# Side-chain substitutions in a minibinder for archaeal adenylate kinase

The target was an archaeal adenylate kinase, an enzyme that transfers phosphate between adenine nucleotides.

Target sequence: MKVVVVAGIPGSGSTTVLKHALKETDYVHVNYGDVMLEIALGMELVEERDSMRKLPPETQKKIQKKAAKAIRERSAESNIIVDTHCTIRTPSGFLPGLPQWVLGELQPDMFILIEADGDEILMRRISDTTRTRDSERLNDIKLHQEMNRATAMAYAVYTGATVKIIENHNDRLDEPVNQMKETLMR

Starting design, a minibinder of 91 residues: RNDPNDEIVKQEVEILKRPGKDDDGKPVEVVTIYVLVTKKSGRKVNLGIQVIRNQEGQFKVVVSASDPDITDADEAIIDAAKKIAILLLLQ

Predicted structure:
Amino acid sequence: MKVVVVAGIPGSGSTTVLKHALKETDYVHVNYGDVMLEIALGMELVEERDSMRKLPPETQKKIQKKAAKAIRERSAESNIIVDTHCTIRTPSGFLPGLPQWVLGELQPDMFILIEADGDEILMRRISDTTRTRDSERLNDIKLHQEMNRATAMAYAVYTGATVKIIENHNDRLDEPVNQMKETLMR
Amino acid sequence: RNDPNDEIVKQEVEILKRPGKDDDGKPVEVVTIYVLVTKKSGRKVNLGIQVIRNQEGQFKVVVSASDPDITDADEAIIDAAKKIAILLLLQ
């Protein structure tokens, strides 16, 4: 049974594409952060989601590793599609969303990157009026998607997985949905 | 809230021109202009202006703002950006 990772930066529409594609596939959807929270709650390390980021770094690493192992074990019975981050932009630069201790346990068979044109992403983010502080510029968005591509290929070198890029353009949702369904059926 | 007396002190502009497709899959040309407006108070407003020209020469305009209550000064920026985008599409 396969483990597939899907990622897209905010505004790429990855959640929407995934939601529609899963209606017609036998893949079980797992959010990586939800599994981490479930483990931390079961270990009585937190009482709710907002406390997760307050945990010591070594505890966070242990939870990440346990989540990857749990997802891999679930793949014995079904194909799993994992929704997570390929990279995380920080003030210090980009962090891998799947560091070695996660990737080694998870062993993905495929990475799917949901992308859109940088201006489409920016227009979508502007329309989401709850964002108020630092505005990402067009070049920042382009760089983030380029970094995701490069990092996904590095993950692929390590795992032997493939990387698929699916474009989610405005007003054409059927195209990326059909591409994802076809990709997952192989 | 937008305060009409909170004057614009800075505008940072990015422009993109690219091919695209309409709802029917037919080719279009797209110009998108982003303006990050900084006000005297330090408050920032994002303006996104997109103009799309179809093969028949017709224009469609999409405007987005990070604040729903834009000032007259912000609207002037939007109007100028629309004109620039149309000119870039007519070249």

The site spanned target helices and adjoining loops. It combined hydrophobic residues (Leu122, Met123, Ile126, Leu138) with acids (Asp117, Asp119, Asp171) and bases (Arg137, Arg172), and the binder faced it with four strands. Throughout, residues numbered above 100 belong to the target.

All structures and binding outcomes were computational estimates, and none was measured. Each mutant was made from the running best and compared with it.

## 1. N46F+G48I

N46F+G48I ranked lower than the starting design, which remained the running best. On binder strand 3, Asn46 had rested against target Ile126, while Gly48 had grazed Met123 and Ile126. Two bulky replacements may have crowded this helix, but the mutant could not be placed reliably enough to tell.

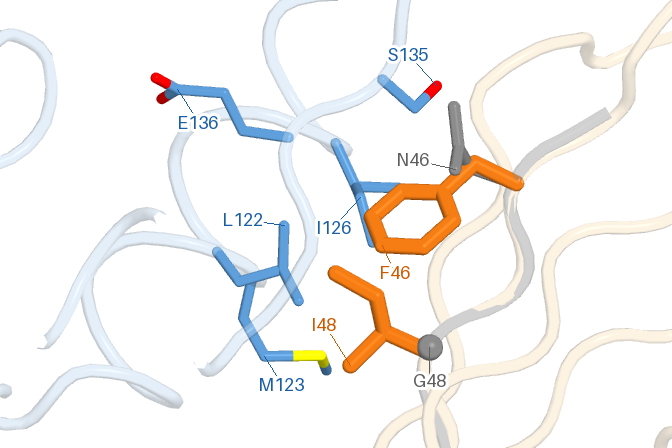
N46F+G48I overlaid on the earlier pose near target Met123 and Ile126, with old side chains gray, new ones orange and target residues blue. Here and below, any dashes link polar atoms that lie close in one sampled model; the text follows the consensus of the predictions, so the two can differ.

## 2. R1G+N46E

With R1G+N46E, predicted affinity increased greatly. Binder Glu46 kept the contact that Asn46 had made with target Ile126 and added a salt bridge to Arg133, which a neutral amide cannot form. Binder Tyr34 also gained a contact with Arg137. Loop position 1 had no steady contact as either residue, so the new charge pair was the likelier cause, although it was not tested alone. Both substitutions were carried forward.

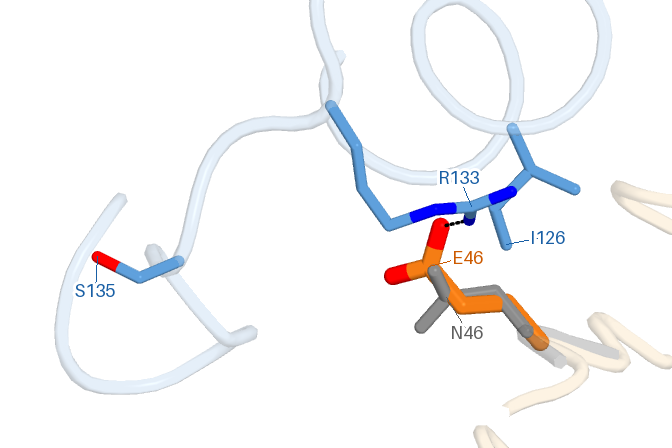
N46E with target Ile126, Arg133 and Ser135.

## 3. L16P+L47N

L16P+L47N scored far below the running best. On binder strand 1, Leu16 had touched target Asp119 and Leu138, whereas proline reached only Leu138. The hydrogen bond from binder Thr32 to Asp119 also disappeared. Position 47 on strand 3 only brushed Ile126 before and after. Proline lacks a backbone amide hydrogen and may have distorted the strand, though Asn47 could also have unsettled the fold.

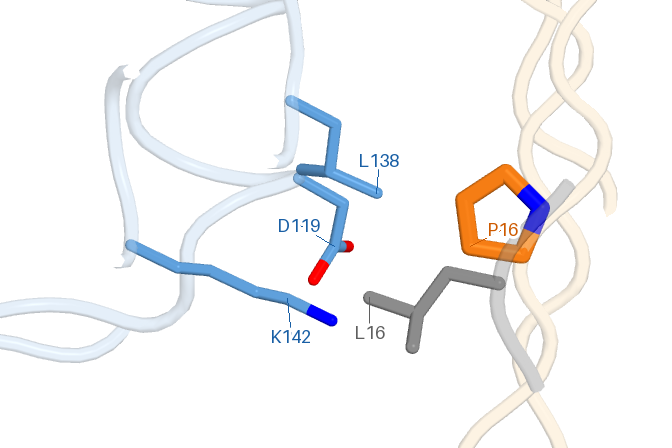
L16P with target Asp119, Leu138 and Lys142.

## 4. E14Y+L36Y

The modelled interaction got much weaker with E14Y+L36Y. Binder Glu14, on strand 1, had lain against target Arg137 and Leu138 and hydrogen-bonded to the Leu138 backbone. Tyr14 made only a hydrogen bond to Arg137. On strand 2, Tyr36 met Arg137 more fully than leucine had, while binder Tyr34 exchanged Arg137 for Asp119 and Met123. These new contacts apparently did not compensate for those lost.

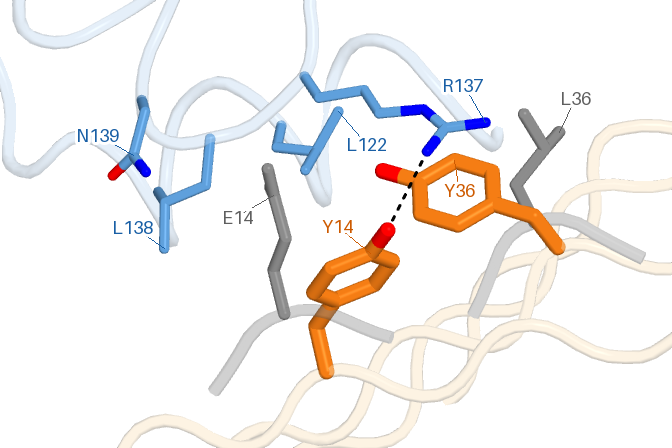
E14Y+L36Y with target Leu122, Arg137, Leu138 and Asn139.

## 5. E12W+I49D

E12W+I49D was computed to be highly unfavorable, and it gave no dependable model of the complex. Binder Glu12, on strand 1, had formed a salt bridge with target Arg137, which tryptophan could not preserve. Ile49, on strand 3, had scarcely reached Met123, but aspartate is a poor strand former and may have harmed the binder itself.

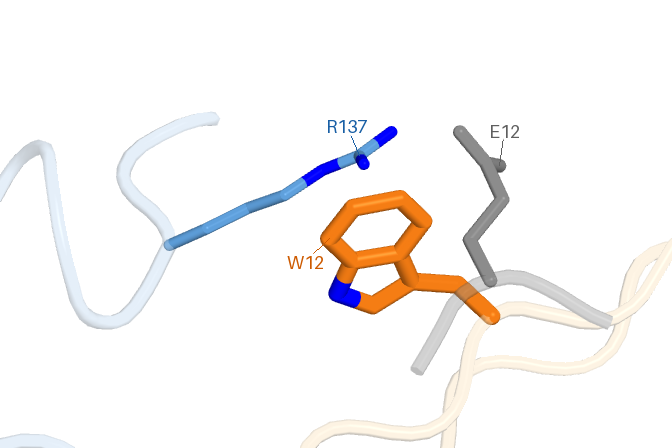
E12W overlaid on the earlier pose beside target Arg137.

## 6. R18M+A65S

R18M+A65S ranked far lower than the running best. Arg18, on binder strand 1, had made salt bridges to both target Asp117 and Asp119, while Ala65, on strand 4, had only skimmed Ile126. The mutant's placement was uncertain. Methionine is long but uncharged, so loss of the two salt bridges was a plausible explanation.

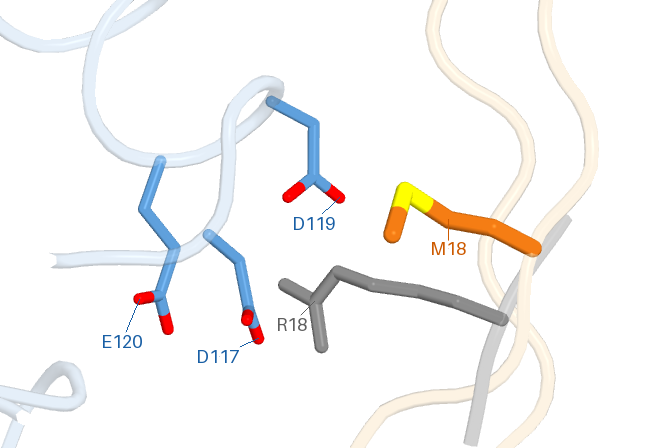
R18M with target Asp117, Asp119 and Glu120.

## 7. G48A+V62I

G48A+V62I left predicted affinity essentially unchanged. Binder Ala48 settled against target Met123, which glycine had hardly reached, and Ile62 on strand 4 contacted Met123 as valine had. Binder Thr32, however, lost its contact with that methionine. Small additions of bulk seemed to redistribute the packing without net benefit, and neither was kept.

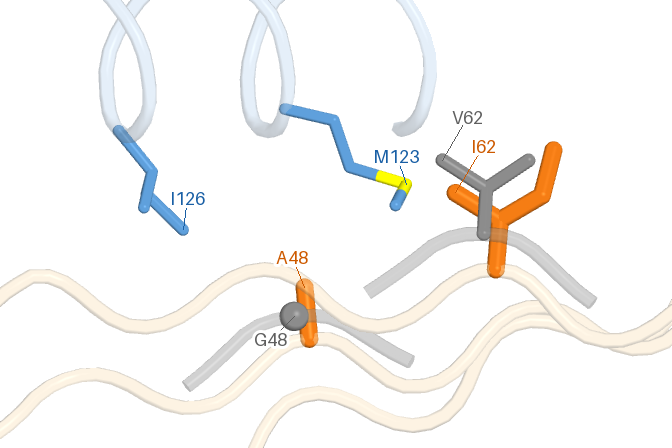
G48A+V62I with target Met123 and Ile126.

## 8. T32S+E46K

Predicted affinity decreased sharply with T32S+E46K, and no trustworthy pose emerged. Binder Thr32, on strand 2, had hydrogen-bonded to target Asp119 and touched Met123; serine kept the hydroxyl but lacked the methyl group. Lys46 reversed the charge that had paired with target Arg133. Repulsion there was a reasonable suspect, possibly compounded by poorer packing at position 32.

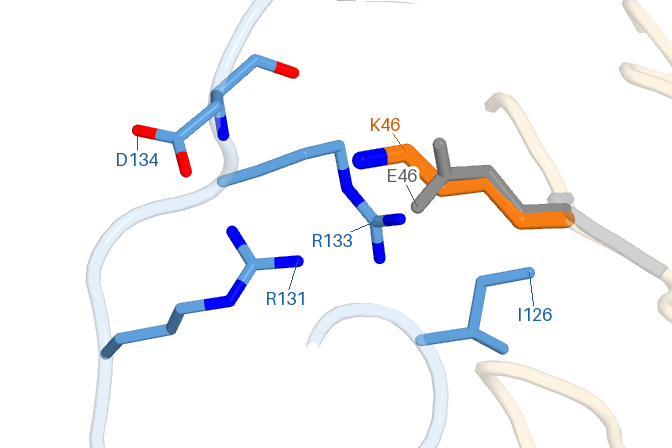
E46K overlaid on the earlier pose near target Ile126, Arg131, Arg133 and Asp134.

## 9. Q50N+S66M

Q50N+S66M scored far below the running best. Binder Gln50, on strand 3, had hydrogen-bonded to target Asp119, and loop residue Ser66 to target Arg133. Asparagine, one methylene shorter, may have fallen short of its partner, and methionine had no hydroxyl to offer. Without a reliable model of the mutant, both explanations remained inferences.

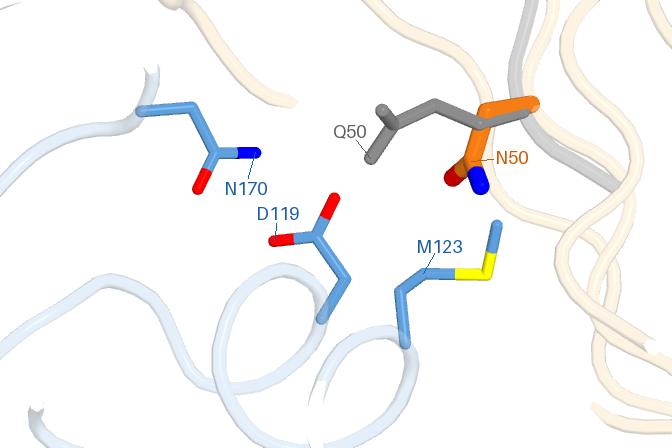
Q50N overlaid on the earlier pose near target Asp119, Met123 and Asn170.

## 10. E46V+K83V

E46V+K83V was computed to be strongly unfavorable, and its contacts could not be assigned. Valine might have suited target Ile126, but it could not replace the salt bridge from binder Glu46 to Arg133. Lys83, on the binder's helix, had made no consistent target contact, which pointed toward position 46.

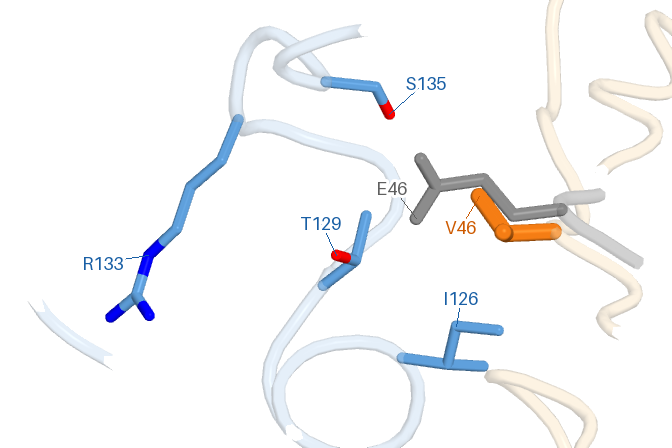
E46V with target Ile126, Thr129, Arg133 and Ser135.

## 11. K21L+E46I

With K21L+E46I, the modelled interaction became far weaker. Binder Lys21, on strand 1, had lain against target Arg172, so leucine removed a pairing of like charges. Isoleucine, meanwhile, removed the acid facing Arg133. The complex was too uncertain to inspect, but the result matched the other mutants that gave up Glu46.

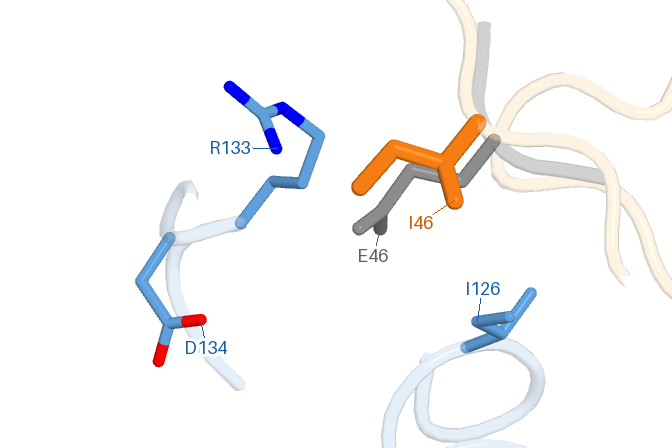
E46I with target Ile126, Arg133 and Asp134.

## 12. L16D+R18P

L16D+R18P ranked much lower, with no well-defined binding arrangement. Aspartate put a negative charge where binder Leu16 had touched target Asp119 and Leu138, and proline removed the Arg18 salt bridges to Asp117 and Asp119. Together they probably turned attraction to this acidic patch into repulsion, and may also have bent strand 1.

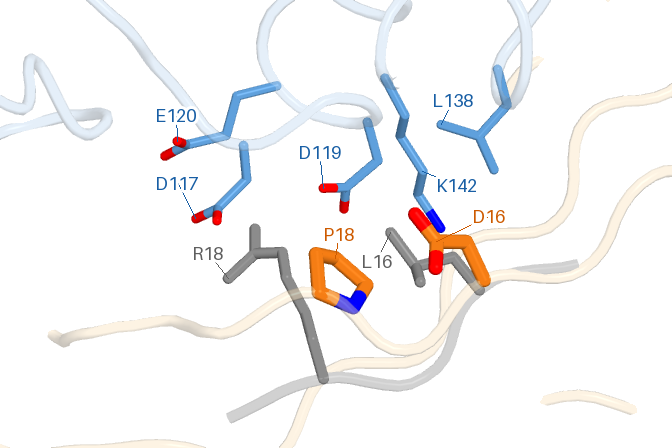
L16D+R18P overlaid on the earlier pose near target Asp117, Asp119 and Leu138.

## 13. D23A+S64K

D23A+S64K scored above the running best. Binder loop residue Asp23 had sat near target Asp171, and alanine removed that like-charge pairing while only brushing Asp171 and Arg172. On strand 4, Ser64 had touched Ile126 alone. The longer Lys64 lay across Met123, Ile126 and Ser127 and hydrogen-bonded to Ser127. Reduced repulsion, broader packing or both could have accounted for the gain. The two substitutions entered the running best.

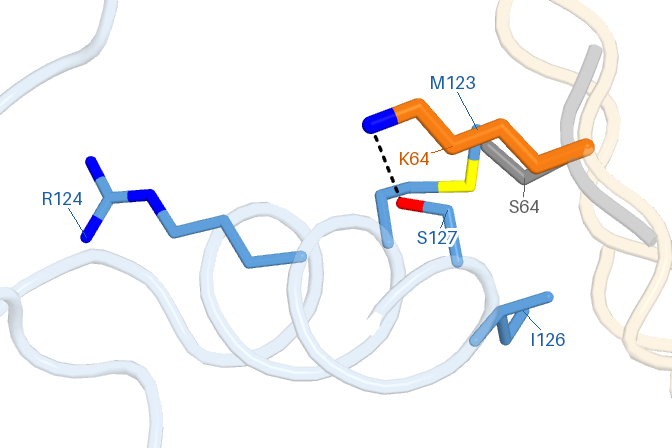
S64K with target Met123, Arg124, Ile126 and Ser127.

## 14. V62I+K64A

V62I+K64A ranked about level with the running best and was not adopted. Binder Ile62 retained valine's contact with target Met123, which binder Gln50 now also touched. Ala64 still met Met123 and Ile126 but lost Ser127. The lysine's hydrogen bond therefore seemed dispensable, unless the altered packing around Met123 offset its loss.

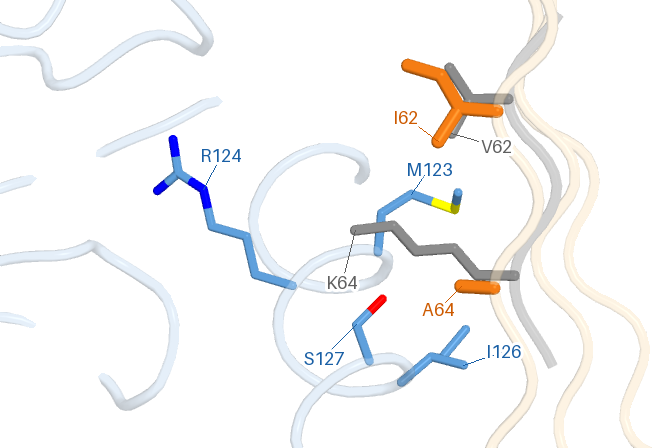
V62I+K64A with target Met123, Arg124, Ile126 and Ser127.

## 15. V13Q+K21E

Predicted affinity stayed about the same with V13Q+K21E. On binder strand 1, position 13 had no stable target contact either way, while Glu21 turned the like-charge contact with target Arg172 into a salt bridge. The contacts did not explain why this better charge match brought no gain. The running best kept Val13 and Lys21.

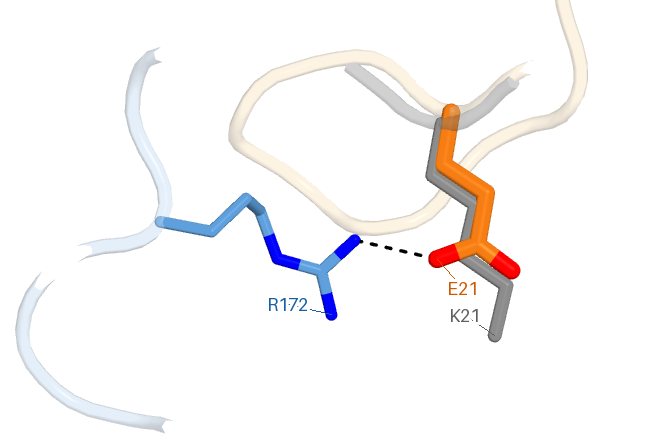
K21E with target Arg172.

## 16. R18H+K60R

R18H+K60R caused a large decrease in predicted affinity. Binder His18 still touched target Asp119 but made neither of arginine's salt bridges, and binder Leu16 lost contact with Asp119. On strand 4, Lys60 had only grazed Asp171, and Arg60 had no steady partner. Histidine is shorter than arginine and mostly neutral, so this mutant supported the inference that position 18 needed both reach and positive charge.

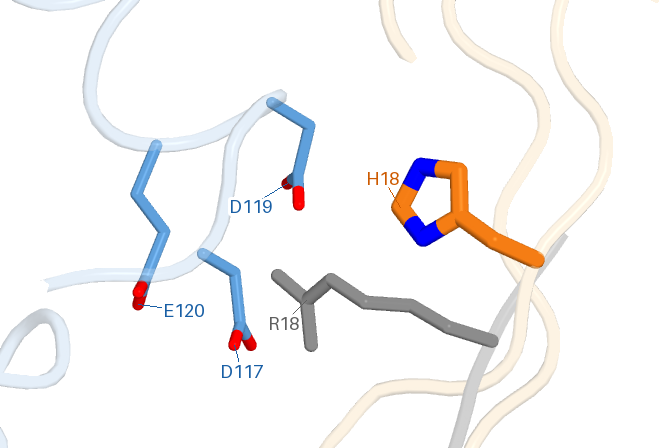
R18H with target Asp117, Asp119 and Glu120.

## 17. E14W+S66G

The modelled interaction got weaker with E14W+S66G. Binder Trp14 stayed against target Arg137 but lost glutamate's packing and backbone hydrogen bond at Leu138, as Tyr14 had in mutant 4. Position 66 barely reached Ile126 as either serine or glycine. The repeated loss at Leu138 was a likely contributor, although glycine may also have loosened the binder's loop.

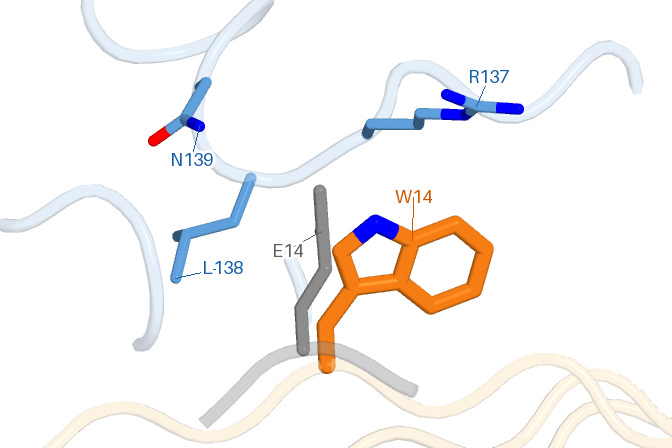
E14W with target Arg137, Leu138 and Asn139.

## 18. S66D+K83V

S66D+K83V was computed to be roughly neutral and was not carried forward. Where binder Ser66 had skimmed target Ile126, Asp66 formed a salt bridge with Arg133, and binder Lys44 gained a backbone hydrogen bond to that arginine. Why these additions did not help was unclear. Position 83 again had no steady contact, and the tolerance of K83V here suggested that E46V had driven the decline in mutant 10.

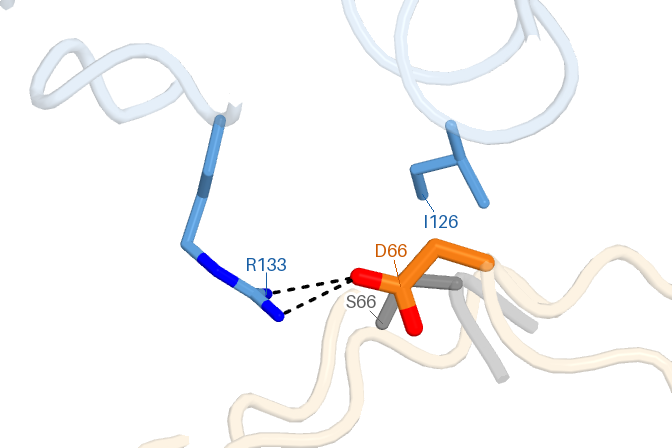
S66D with target Ile126 and Arg133.

## The overall best and the preferences of the site

The overall best was mutant 13, which carried R1G+D23A+N46E+S64K relative to the starting design. It ranked far higher than the start, and its interface was predicted with confidence.

Final sequence: GNDPNDEIVKQEVEILKRPGKDADGKPVEVVTIYVLVTKKSGRKVELGIQVIRNQEGQFKVVVKASDPDITDADEAIIDAAKKIAILLLLQ

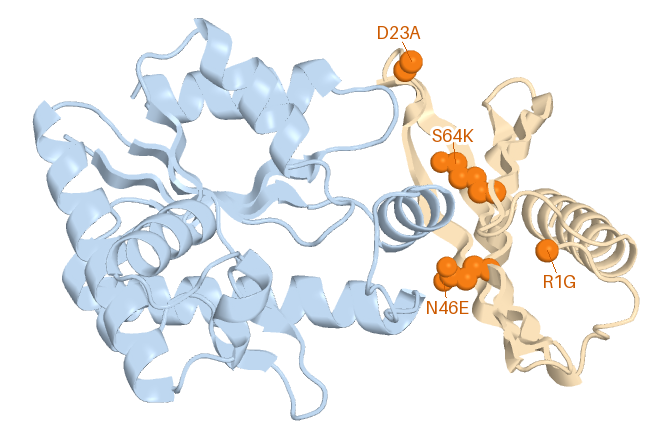
The whole final complex, with the target pale blue, the binder pale orange and the side chains that differ from the start as orange spheres.

The predictions favored a sheet with hydrophobic packing flanked by complementary charges. Binder Arg18 paired with target Asp117 and Asp119, supported by hydrogen bonds from Thr32 and Gln50 to Asp119. Glu12 paired with Arg137, and Glu14 held the Leu138 backbone. Glutamate was also favored at position 46, beside Ile126, although its salt bridge to Arg133 was absent from the final model. Because substitutions came in pairs, these individual roles remained inferences.

For packing, the favored design placed binder Leu16 against target Leu138, Tyr34 against Leu122 and Ile126, and Val62 against Met123, where isoleucine was also tolerated. Lysine or alanine at position 64 covered Met123 and Ile126, in designs that also had a small neutral residue at position 23 near Asp171.

The predictions argued against proline in strand 1, aromatic replacements for Glu12 or Glu14, combined bulk at positions 46 and 48, and loss of the charge on Arg18 or Glu46. They favored preserving these side chains over adding further salt bridges at positions 21 and 66.